Engineer: The target is an EthD domain-containing protein from Actinomycetes, and the starting binder is a nanobody.
Target sequence: MTNAIMVVKTNPVGGREDEFNAWYSGQHVPEILRVPGFVGARRYVALDQPVDDGGDAGFRYVAIYEIEGPVPDALAALGAAGIEPSPAMDERTSVAVYTTFPPKP
Starting nanobody sequence: QVQLVESGGGLVRPGGSLRLSCAASGSSRPIFIMGWYRQAPGKQRELVARIILDVSTDYADSVKGRFTISRDNAKNAVYLQMNSLKPEDTAVYYCNAQLFHDLKPEYWGQGTQVTVSS

This is the structural model for those sequences.
């Protein structure tokens, strides 16, 4: 049973979008799904060109990972996994973790 | 480039308390892991405490129950509350940060001295 999600927003480096997507879907997502606690993933792309205002706007791609079991354990395992980014992924990223609503006491 | 600025070290008597602070600047990515390591003379640097996304904490056994790590993600700052200090806690304390998706360059502060004098 999924009890949290990790929402990751990213962009490709200009001119390297095909490389970015091949790496992200073909290698990066599977790497994260091998981390204990990460049990599902889905990628989304913006329908319109995002407006970059310096906040969470301006990201073309979103990956949503499903977490099952204790969230702190899953995040600790992710940190220990040593997963490296691709040079085709732009440095600016956004990550947030959300739990079920209402939150458990 | 991420820059880490530590503060709060000093001299304290056994049983006393100190609060270390570390502020990170210059990052265009979320800081995934922030933490504190320490190194006493003649010893290897060891993990004291770390916090992942303000959700997961990890402590060295020698400090559990006495030290508390916390972070303020809005300020990109991490804090170490050190209570019930012992002479064995004497060391240089270093702030550490690792970025999301770029865990390979770790960023380190220059260190702050904590001295617990019996």
């Amino acid at each position: 049973m999924t009890n949290a999600i990790m929402v990751v927003k990213t962009n490709p480096v200009g001119g390297r979008e095909d490389e970015f997507n091949a790496w992200y879907s073909g290698q990066h997502v599977p790497e994260i799904l091998r981390v204990p606690g990460f049990v599902g993933a889905r990628r989304y792309v913006a329908l319109d060109q995002p407006v970059d205002d310096g906040g969470d706007a301006g990201f073309r791609y979103v990956a949503i990972y499903e977490i099952e079991g204790p969230v702190p354990d899953a995040l600790a395992a992710l940190g220990a996994a040593g997963i490296e980014p691709s040079p085709a992924m732009d440095e600016r990223t956004s990550v947030a973790v959300y739990t079920t609503f209402p939150p458990k006491p | 480039q991420v820059q880490l600025v530590e503060s709060g070290g000093g001299l304290v008597r056994p049983g006393g308390s100190l609060r270390l602070s570390c502020a990170a600047s210059g990052s265009s990515r979320p800081i995934f892991i922030m933490g504190w390591y320490r190194q006493a003379p003649g010893k290897q640097r060891e993990l004291v405490a770390r916090i992942i996304l303000d959700v997961s904490t990890d402590y060295a056994d020698s400090v559990k129950g006495r030290f508390t790590i916390s972070r303020d993600n809005a300020k990109n700052a991490v804090y170490l509350q050190m209570n019930s200090l012992k002479p064995e806690d004497t060391a240089v304390y270093y702030c550490n940060a690792q970025l999301f998706h770029d865990l390979k360059p770790e960023y380190w502060g220059q260190g702050t001295q904590v001295t617990v004098s019996s």
Every structure and every result we discuss is calculated by computer; none has been measured in a laboratory.

Engineer: Counting straight along each chain, take the first mutant: Arg29Glu in CDR1 with Ser56Val in CDR2. How does it compare with the template, our running best?

Analyst: It is predicted to bind more weakly. In the template, the binder's Arg29 side chain hydrogen-bonds to the backbone of the target's Glu91 and lies against Glu91 and Arg92. Ser56 hydrogen-bonds to the backbone of the target's Pro72. The mutant's own contacts can't be read reliably. Glu29 would bring a negative charge towards Glu91, and Val56 can't make a side-chain hydrogen bond. Either could plausibly hurt, and the pair doesn't say which does.

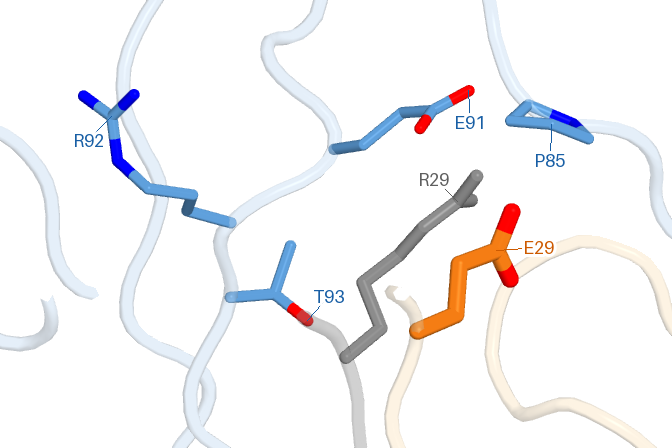
Close-up of Arg29Glu, with the old side chain in gray, the new one in orange and the target's Pro85, Glu91, Arg92 and Thr93 in blue. These views use one predicted model apiece and draw its polar contacts as dashes; a bond that most other predictions lack is treated as absent in the text.

Engineer: Next, Val55Ala in CDR2 with Lys104Arg in CDR3, on the same template?

Analyst: Predicted affinity falls. Val55 of the binder rests on the target's Pro72 and Leu75, while Lys104 has no steady contact. The mutant's interface isn't resolved with confidence. Alanine is smaller and probably fills that greasy spot less well, but the arginine swap came along too, so the blame stays shared.

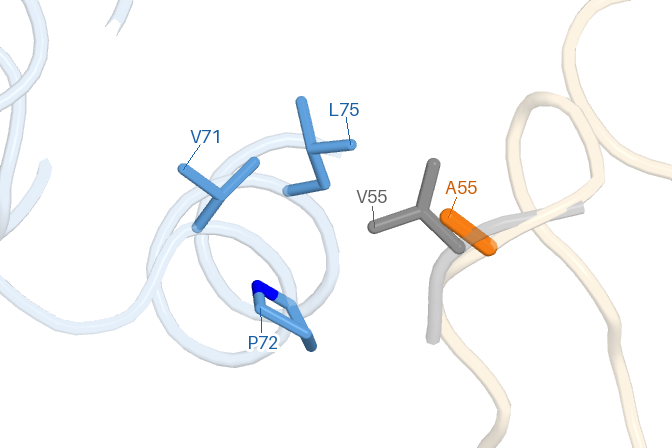
Close-up of Val55Ala beside the target's Val71, Pro72 and Leu75.

Engineer: What happens with Leu53Tyr in CDR2 and Leu103Lys in CDR3?

Analyst: This mutant, too, is predicted to bind more weakly. Leu53 sits against the target's Val95, and Leu103 touches nothing steadily. No dependable picture of the new side chains emerges. Tyrosine is bulkier and more polar than leucine, which may suit the ground beside Val95 less well, though Lys103 could equally be responsible.

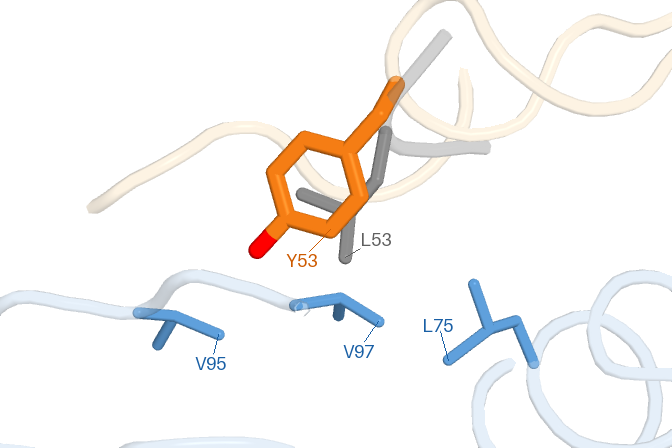
Close-up of Leu53Tyr near the target's Leu75, Val95 and Val97.

Engineer: Now a single swap in CDR1, Ser28Glu?

Analyst: The prediction is weaker binding than the template's. Ser28 only grazes the target's Glu91, Arg92 and Thr93, so little contact is at stake. The model doesn't place Glu28 securely. A likely problem is its negative charge close to Glu91, even with the positive Arg92 nearby.

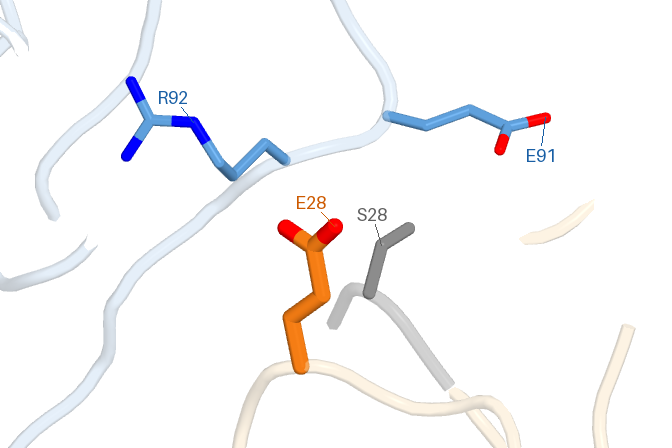
Close-up of Ser28Glu, laid onto the earlier design's pose, with the target's Glu91 and Arg92.

Engineer: And Ile33Pro, also in CDR1?

Analyst: Predicted affinity drops. Ile33 makes only a slight contact with the target's Gly79, so the contacts don't account for the loss, and the mutant's pose is uncertain. Proline's rigid ring may disturb the shape of the loop.

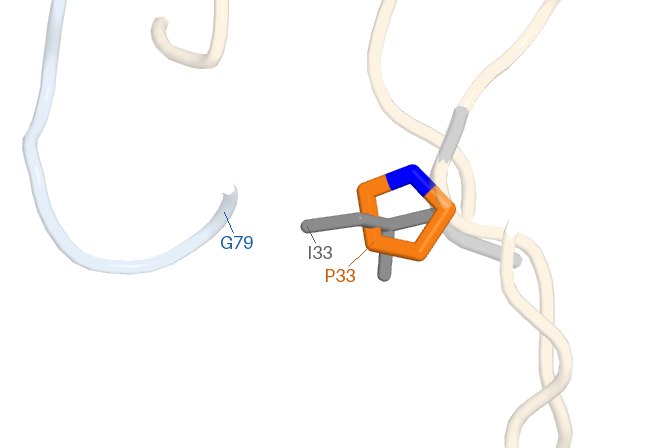
Close-up of Ile33Pro beside the target's Gly79.

Engineer: Back to position 53 in CDR2: how does Leu53Thr do by itself?

Analyst: It is predicted to bind more weakly, and this time no second swap clouds the reading. The template's Leu53 lies on the target's Val95. Threonine is smaller and more polar, so it probably offers that valine a poorer greasy surface, although its actual contacts remain unclear.

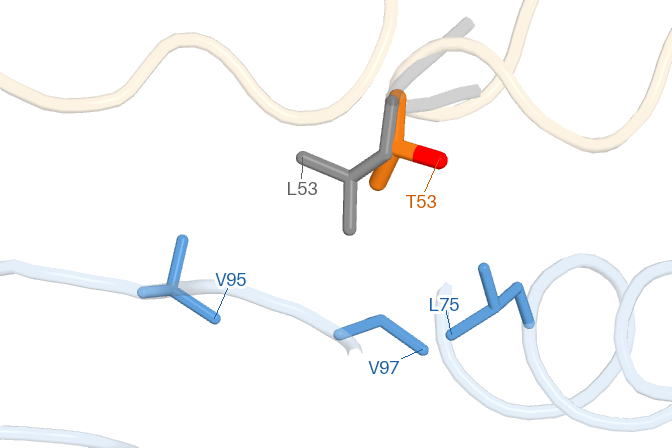
Close-up of Leu53Thr, laid onto the earlier design's pose, with the target's Leu75, Val95 and Val97.

Engineer: Consider two CDR1 swaps together, Ser28Val and Phe32Met.

Analyst: The template keeps its place: predicted affinity falls with this pair. Phe32 covers the target's Leu78 and Gly79, whereas Ser28 has only light contact with Glu91, Arg92 and Thr93. Where the new side chains settle is not clear. Methionine is greasy but lacks the aromatic ring, which may matter at position 32; the pair can't prove it.

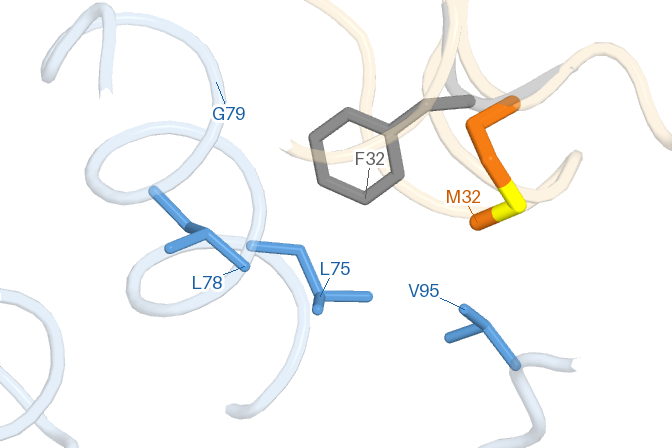
Close-up of Phe32Met near the target's Leu75, Leu78, Gly79 and Val95.

Engineer: Then Pro30Trp in CDR1 with Ile52Val in CDR2?

Analyst: Weaker binding is predicted again. Pro30 rests on the target's Thr93 and Ser94, and Ile52 on Leu75 and Ala76. The mutant's contacts can't be trusted. Tryptophan is far larger than proline and may not fit, while valine is slightly smaller than isoleucine; the two effects can't be separated.

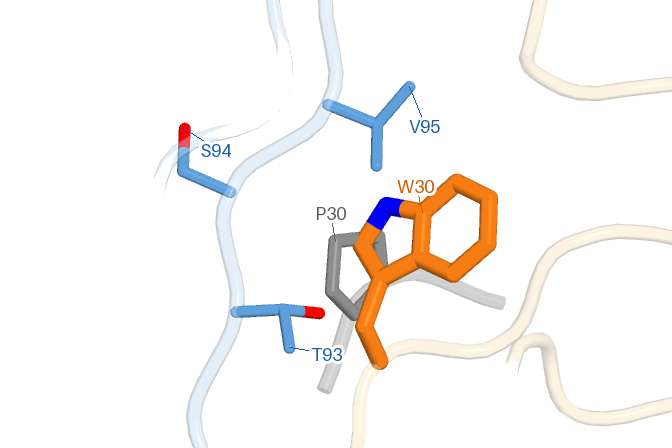
Close-up of Pro30Trp beside the target's Thr93, Ser94 and Val95.

Engineer: How about Arg29Tyr in CDR1 plus Val55Met in CDR2?

Analyst: Predicted affinity goes down. Arg29 gives up its place at Glu91 and Arg92 of the target, including the hydrogen bond to Glu91's backbone, and Val55 its place on Pro72 and Leu75. What replaces those contacts is unresolved. Tyrosine brings no positive charge to Glu91, and methionine is longer than valine, so either swap might be at fault.

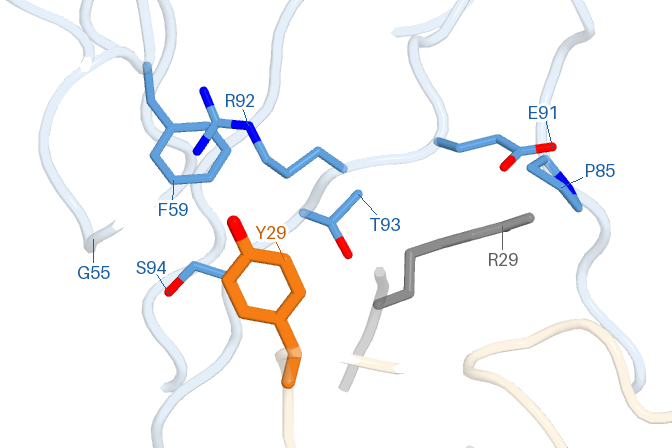
Close-up of Arg29Tyr, laid onto the earlier design's pose, among target residues including Pro85, Glu91, Arg92 and Thr93.

Engineer: Two more CDR1 swaps together: Ser28Arg and Phe32Tyr?

Analyst: This mutant is predicted to bind more tightly, so both swaps enter the template. Ser28 had only grazed the target; Arg28 forms a salt bridge with Asp90 and lies against Glu91. Tyr32 hydrogen-bonds through its side chain to Leu75's backbone and rests on Leu75 and Gly79, where Phe32 had covered Leu78 and Gly79. Elsewhere, the binder's Arg29 reaches the target's Pro85, and Gln98 hydrogen-bonds to Gly79's backbone. There are costs: Arg29 and Ser56 lose their hydrogen bonds to the backbones of Glu91 and Pro72, and His101 leaves Pro85. The added charge pairing and hydrogen bond probably outweigh them, but the gain belongs to the pair.

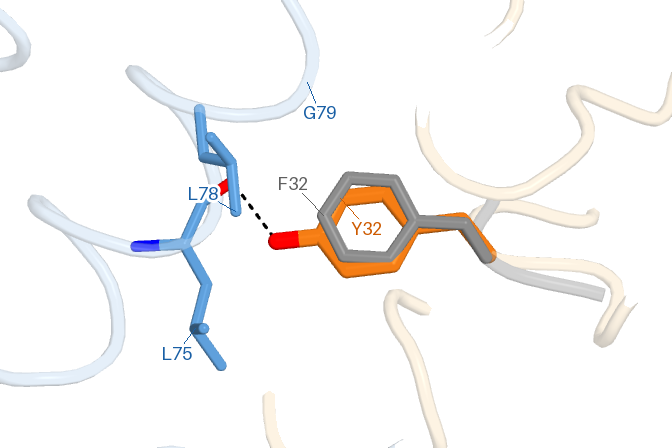
Close-up of Phe32Tyr with the target's Leu75, Leu78 and Gly79.

Engineer: With Arg28 and Tyr32 in the template, what does Tyr32Ser do alongside Asp102Ile in CDR3?

Analyst: Predicted affinity falls sharply. Tyr32 had its hydrogen bond to Leu75's backbone and its packing on the target's Leu75 and Gly79; Asp102 only brushed Ile83 and Pro85. The mutant has no trustworthy pose. Serine is polar but too small to replace the aromatic ring, a likely part of the loss, though Ile102 may contribute.

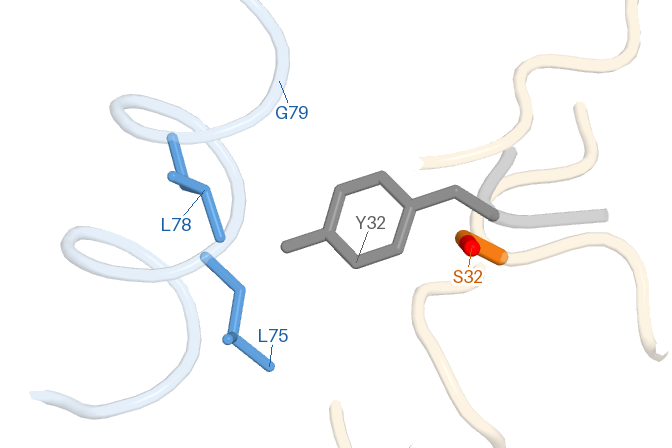
Close-up of Tyr32Ser near the target's Leu75, Leu78 and Gly79.

Engineer: What if Tyr32 returns to phenylalanine, Tyr32Phe, with Leu103Ile in CDR3?

Analyst: It is predicted to bind much more weakly. Phenylalanine keeps the ring but can't make the side-chain hydrogen bond to Leu75. Leu103, which now rests on the target's Gly82, changes shape as isoleucine. The new contacts are not defined well enough to divide the blame.

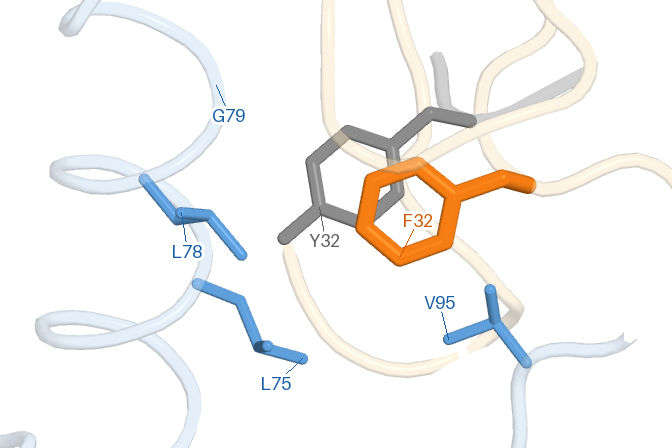
Close-up of Tyr32Phe with the target's Leu75, Leu78, Gly79 and Val95.

Engineer: And Tyr32Met, with nothing else changed?

Analyst: A large drop in predicted affinity, and here position 32 alone accounts for it. Methionine has neither the aromatic ring nor the hydroxyl that Tyr32 offers at the target's Leu75 and Gly79. That probably explains the result, although the mutant's pose can't be pinned down.

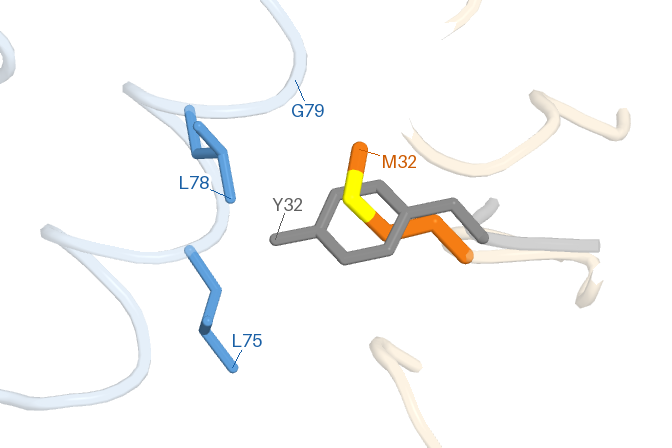
Close-up of Tyr32Met beside the target's Leu75, Leu78 and Gly79.

Engineer: Tyr32Phe again, now with Phe100Pro in CDR3?

Analyst: Much weaker binding is predicted. Phe100 of the binder lies across the target's Met6, Val8 and Val95, a greasy patch that the smaller, non-aromatic proline probably covers less well. Tyr32's hydrogen bond is also at stake. The model gives no firm placement for either new residue, so the loss remains a joint one.

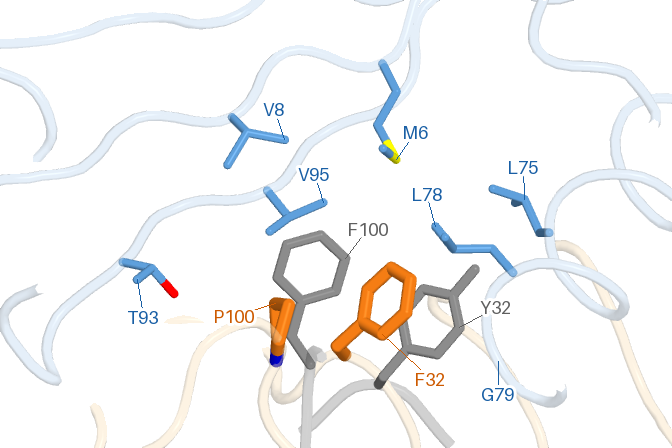
Close-up of Tyr32Phe and Phe100Pro among target residues including Met6, Val8, Leu75 and Val95.

Engineer: Tyr32Phe once more, paired with Leu103Arg in CDR3?

Analyst: Predicted affinity falls, though less severely than in the last few mutants. This time the contacts can be read. Phe32 rests on the target's Leu78 and Gly79, but the hydrogen bond to Leu75's backbone is gone, as is Gln98's to Gly79's backbone. Arg103 finds no steady partner, whereas Leu103 had rested on Gly82. Fewer polar contacts fit the weaker prediction, without singling out one swap.

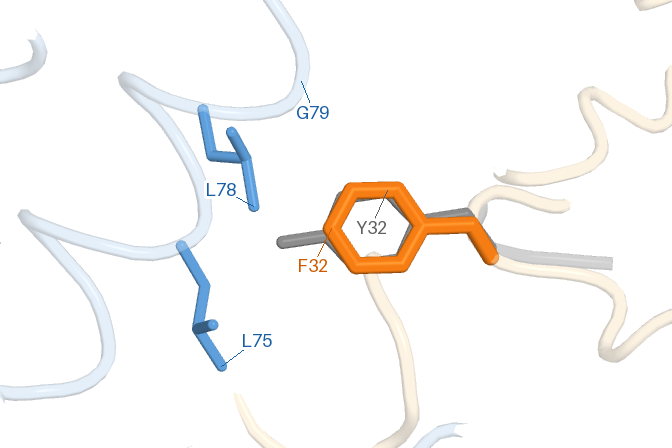
Close-up of Tyr32Phe with the target's Leu75, Leu78 and Gly79.

Engineer: Let's turn to Arg29Trp in CDR1 with Gln98Thr in CDR3.

Analyst: The pair is predicted to bind far more weakly. In the template, Arg29 lies on the target's Pro85 and Glu91, and Gln98's side chain hydrogen-bonds to Gly79's backbone. Tryptophan carries no positive charge for Glu91, and threonine is shorter than glutamine, so both positions may suffer. No clear interface survives to tell them apart.

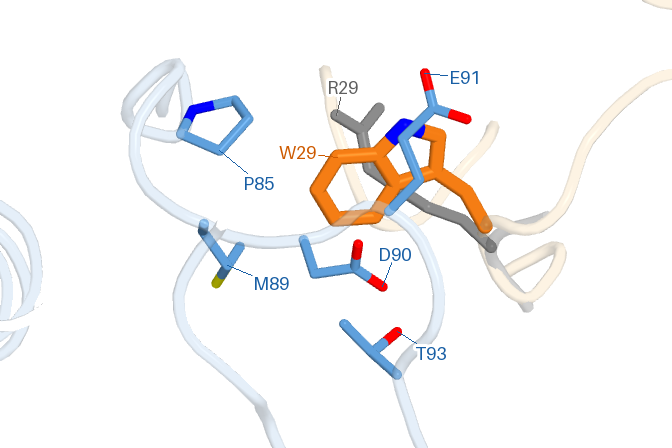
Close-up of Arg29Trp near target residues including Pro85, Asp90, Glu91 and Thr93.

Engineer: Would the charge-preserving Arg29Lys, with Ser56Lys in CDR2, fare differently?

Analyst: No, predicted affinity again falls by a large margin. Lys29 keeps the positive charge near the target's Glu91, so if position 29 is to blame, charge alone is not enough there. Lys56 is the other suspect: it puts a long, charged side chain where small Ser56 rests on Pro72. The mutant's contacts are too uncertain to decide.

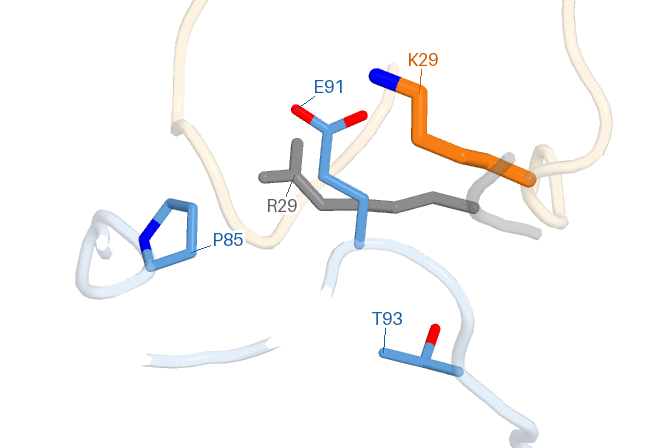
Close-up of Arg29Lys, laid onto the earlier design's pose, with the target's Pro85, Glu91 and Thr93.

Engineer: Next a lone CDR3 swap, His101Pro?

Analyst: It is predicted to bind more tightly, and Pro101 joins the template. His101 had touched the target's His28, Ile32 and Leu78; Pro101 instead rests on Pro85, Met89 and Thr93. Around it, Arg28 gains a salt bridge with Asp52, Leu53 reaches Leu75, and Phe100's backbone hydrogen-bonds to Thr93. Arg29 loses Pro85 and Phe100 loses Met6. Proline's compact, nonpolar surface probably suits its new neighbours, and the swap stands alone, so the gain is its own.

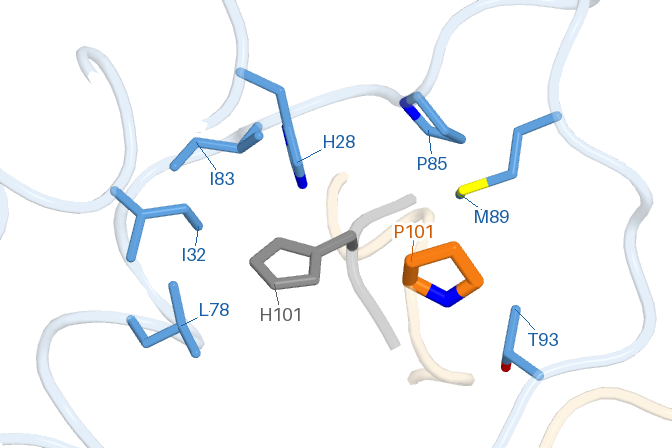
Close-up of His101Pro among target residues including His28, Leu78, Pro85, Met89 and Thr93.

Engineer: On that template, what about Lys104Arg with Glu106Gln, both in CDR3?

Analyst: Predicted affinity rises, and both swaps are kept. The contacts explain little of it. Arg104 makes the same salt bridge with the target's Glu84, and the same packing on Gly82 and Glu84, as Lys104 did; neither Glu106 nor Gln106 has a steady contact. Phe100's backbone hydrogen bond to Thr93 and one between the backbones of Leu103 and the target's Ile83 are lost. One possible benefit is that the binder's Asp102 no longer sits close to the like-charged Glu84.

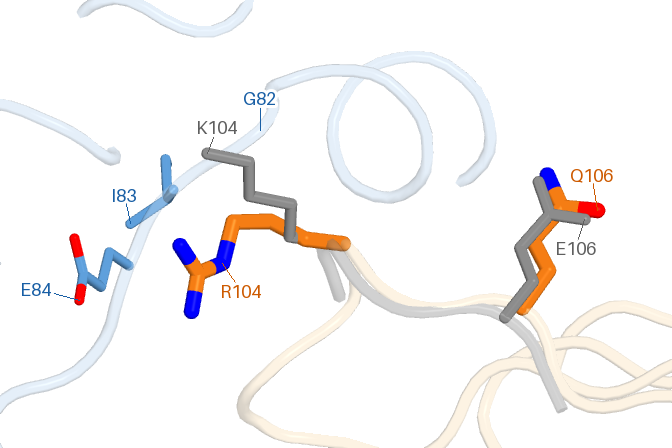
Close-up of Lys104Arg and Glu106Gln with the target's Gly82, Ile83 and Glu84.

Engineer: Which design stands as the overall best?

Analyst: This last one, carrying Arg28, Tyr32, Pro101, Arg104 and Gln106. It is predicted to bind far more tightly than the starting nanobody, and its modelled interface is confident.
Final nanobody sequence: QVQLVESGGGLVRPGGSLRLSCAASGSRRPIYIMGWYRQAPGKQRELVARIILDVSTDYADSVKGRFTISRDNAKNAVYLQMNSLKPEDTAVYYCNAQLFPDLRPQYWGQGTQVTVSS

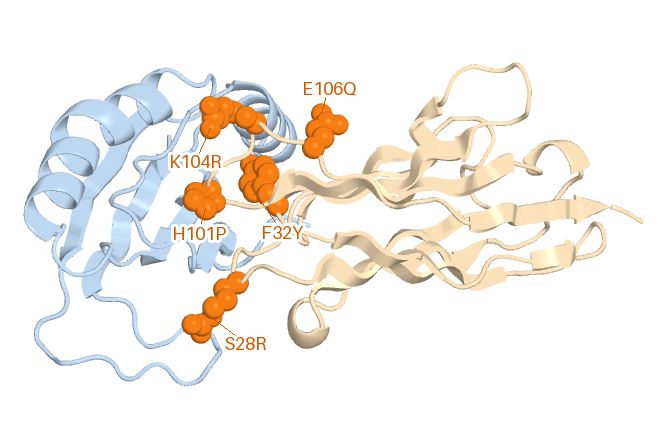
The whole final complex, with the target in pale blue, the binder in pale orange and the side chains that differ from the start as orange spheres.

Engineer: So what does this target want from a binder?

Analyst: The predictions favor a greasy centre with well-placed polar and charged contacts around it. At the centre, the binder's Ile52, Leu53 and Val55 meet the target's Leu75, with Leu53 and Phe100 also on Val95. Leu53 is best left alone, since threonine loses by itself. Alanine and methionine at 55, valine at 52 and proline at 100 also lose, but only in pairs.

Position 32 wants an aromatic ring with a hydroxyl: Tyr32 rests on Leu75, Leu78 and Gly79 and hydrogen-bonds to Leu75's backbone. Methionine alone costs a great deal; the evidence against serine and phenylalanine comes from pairs. Gln98, bonded to Gly79's backbone, also looks worth keeping.

Around the edge, the target's acidic residues favor positive charge. Arg28 pairs with Asp52 in the final model, while glutamate there loses on its own. Arg104 pairs with Glu84, though lysine does the same, and arginine's benefit is not separated from Gln106's. Arginine is the safest choice at 29, where glutamate, tyrosine, tryptophan and lysine all appear in losing pairs.

Position 101 favors compact proline against Met89 and Thr93, the clearest single gain. Proline is no general remedy, however: at 33 it loses alone. Small Ser56 beside Pro72 and Leu103 are also better kept, with the caution that their replacements were only seen in pairs.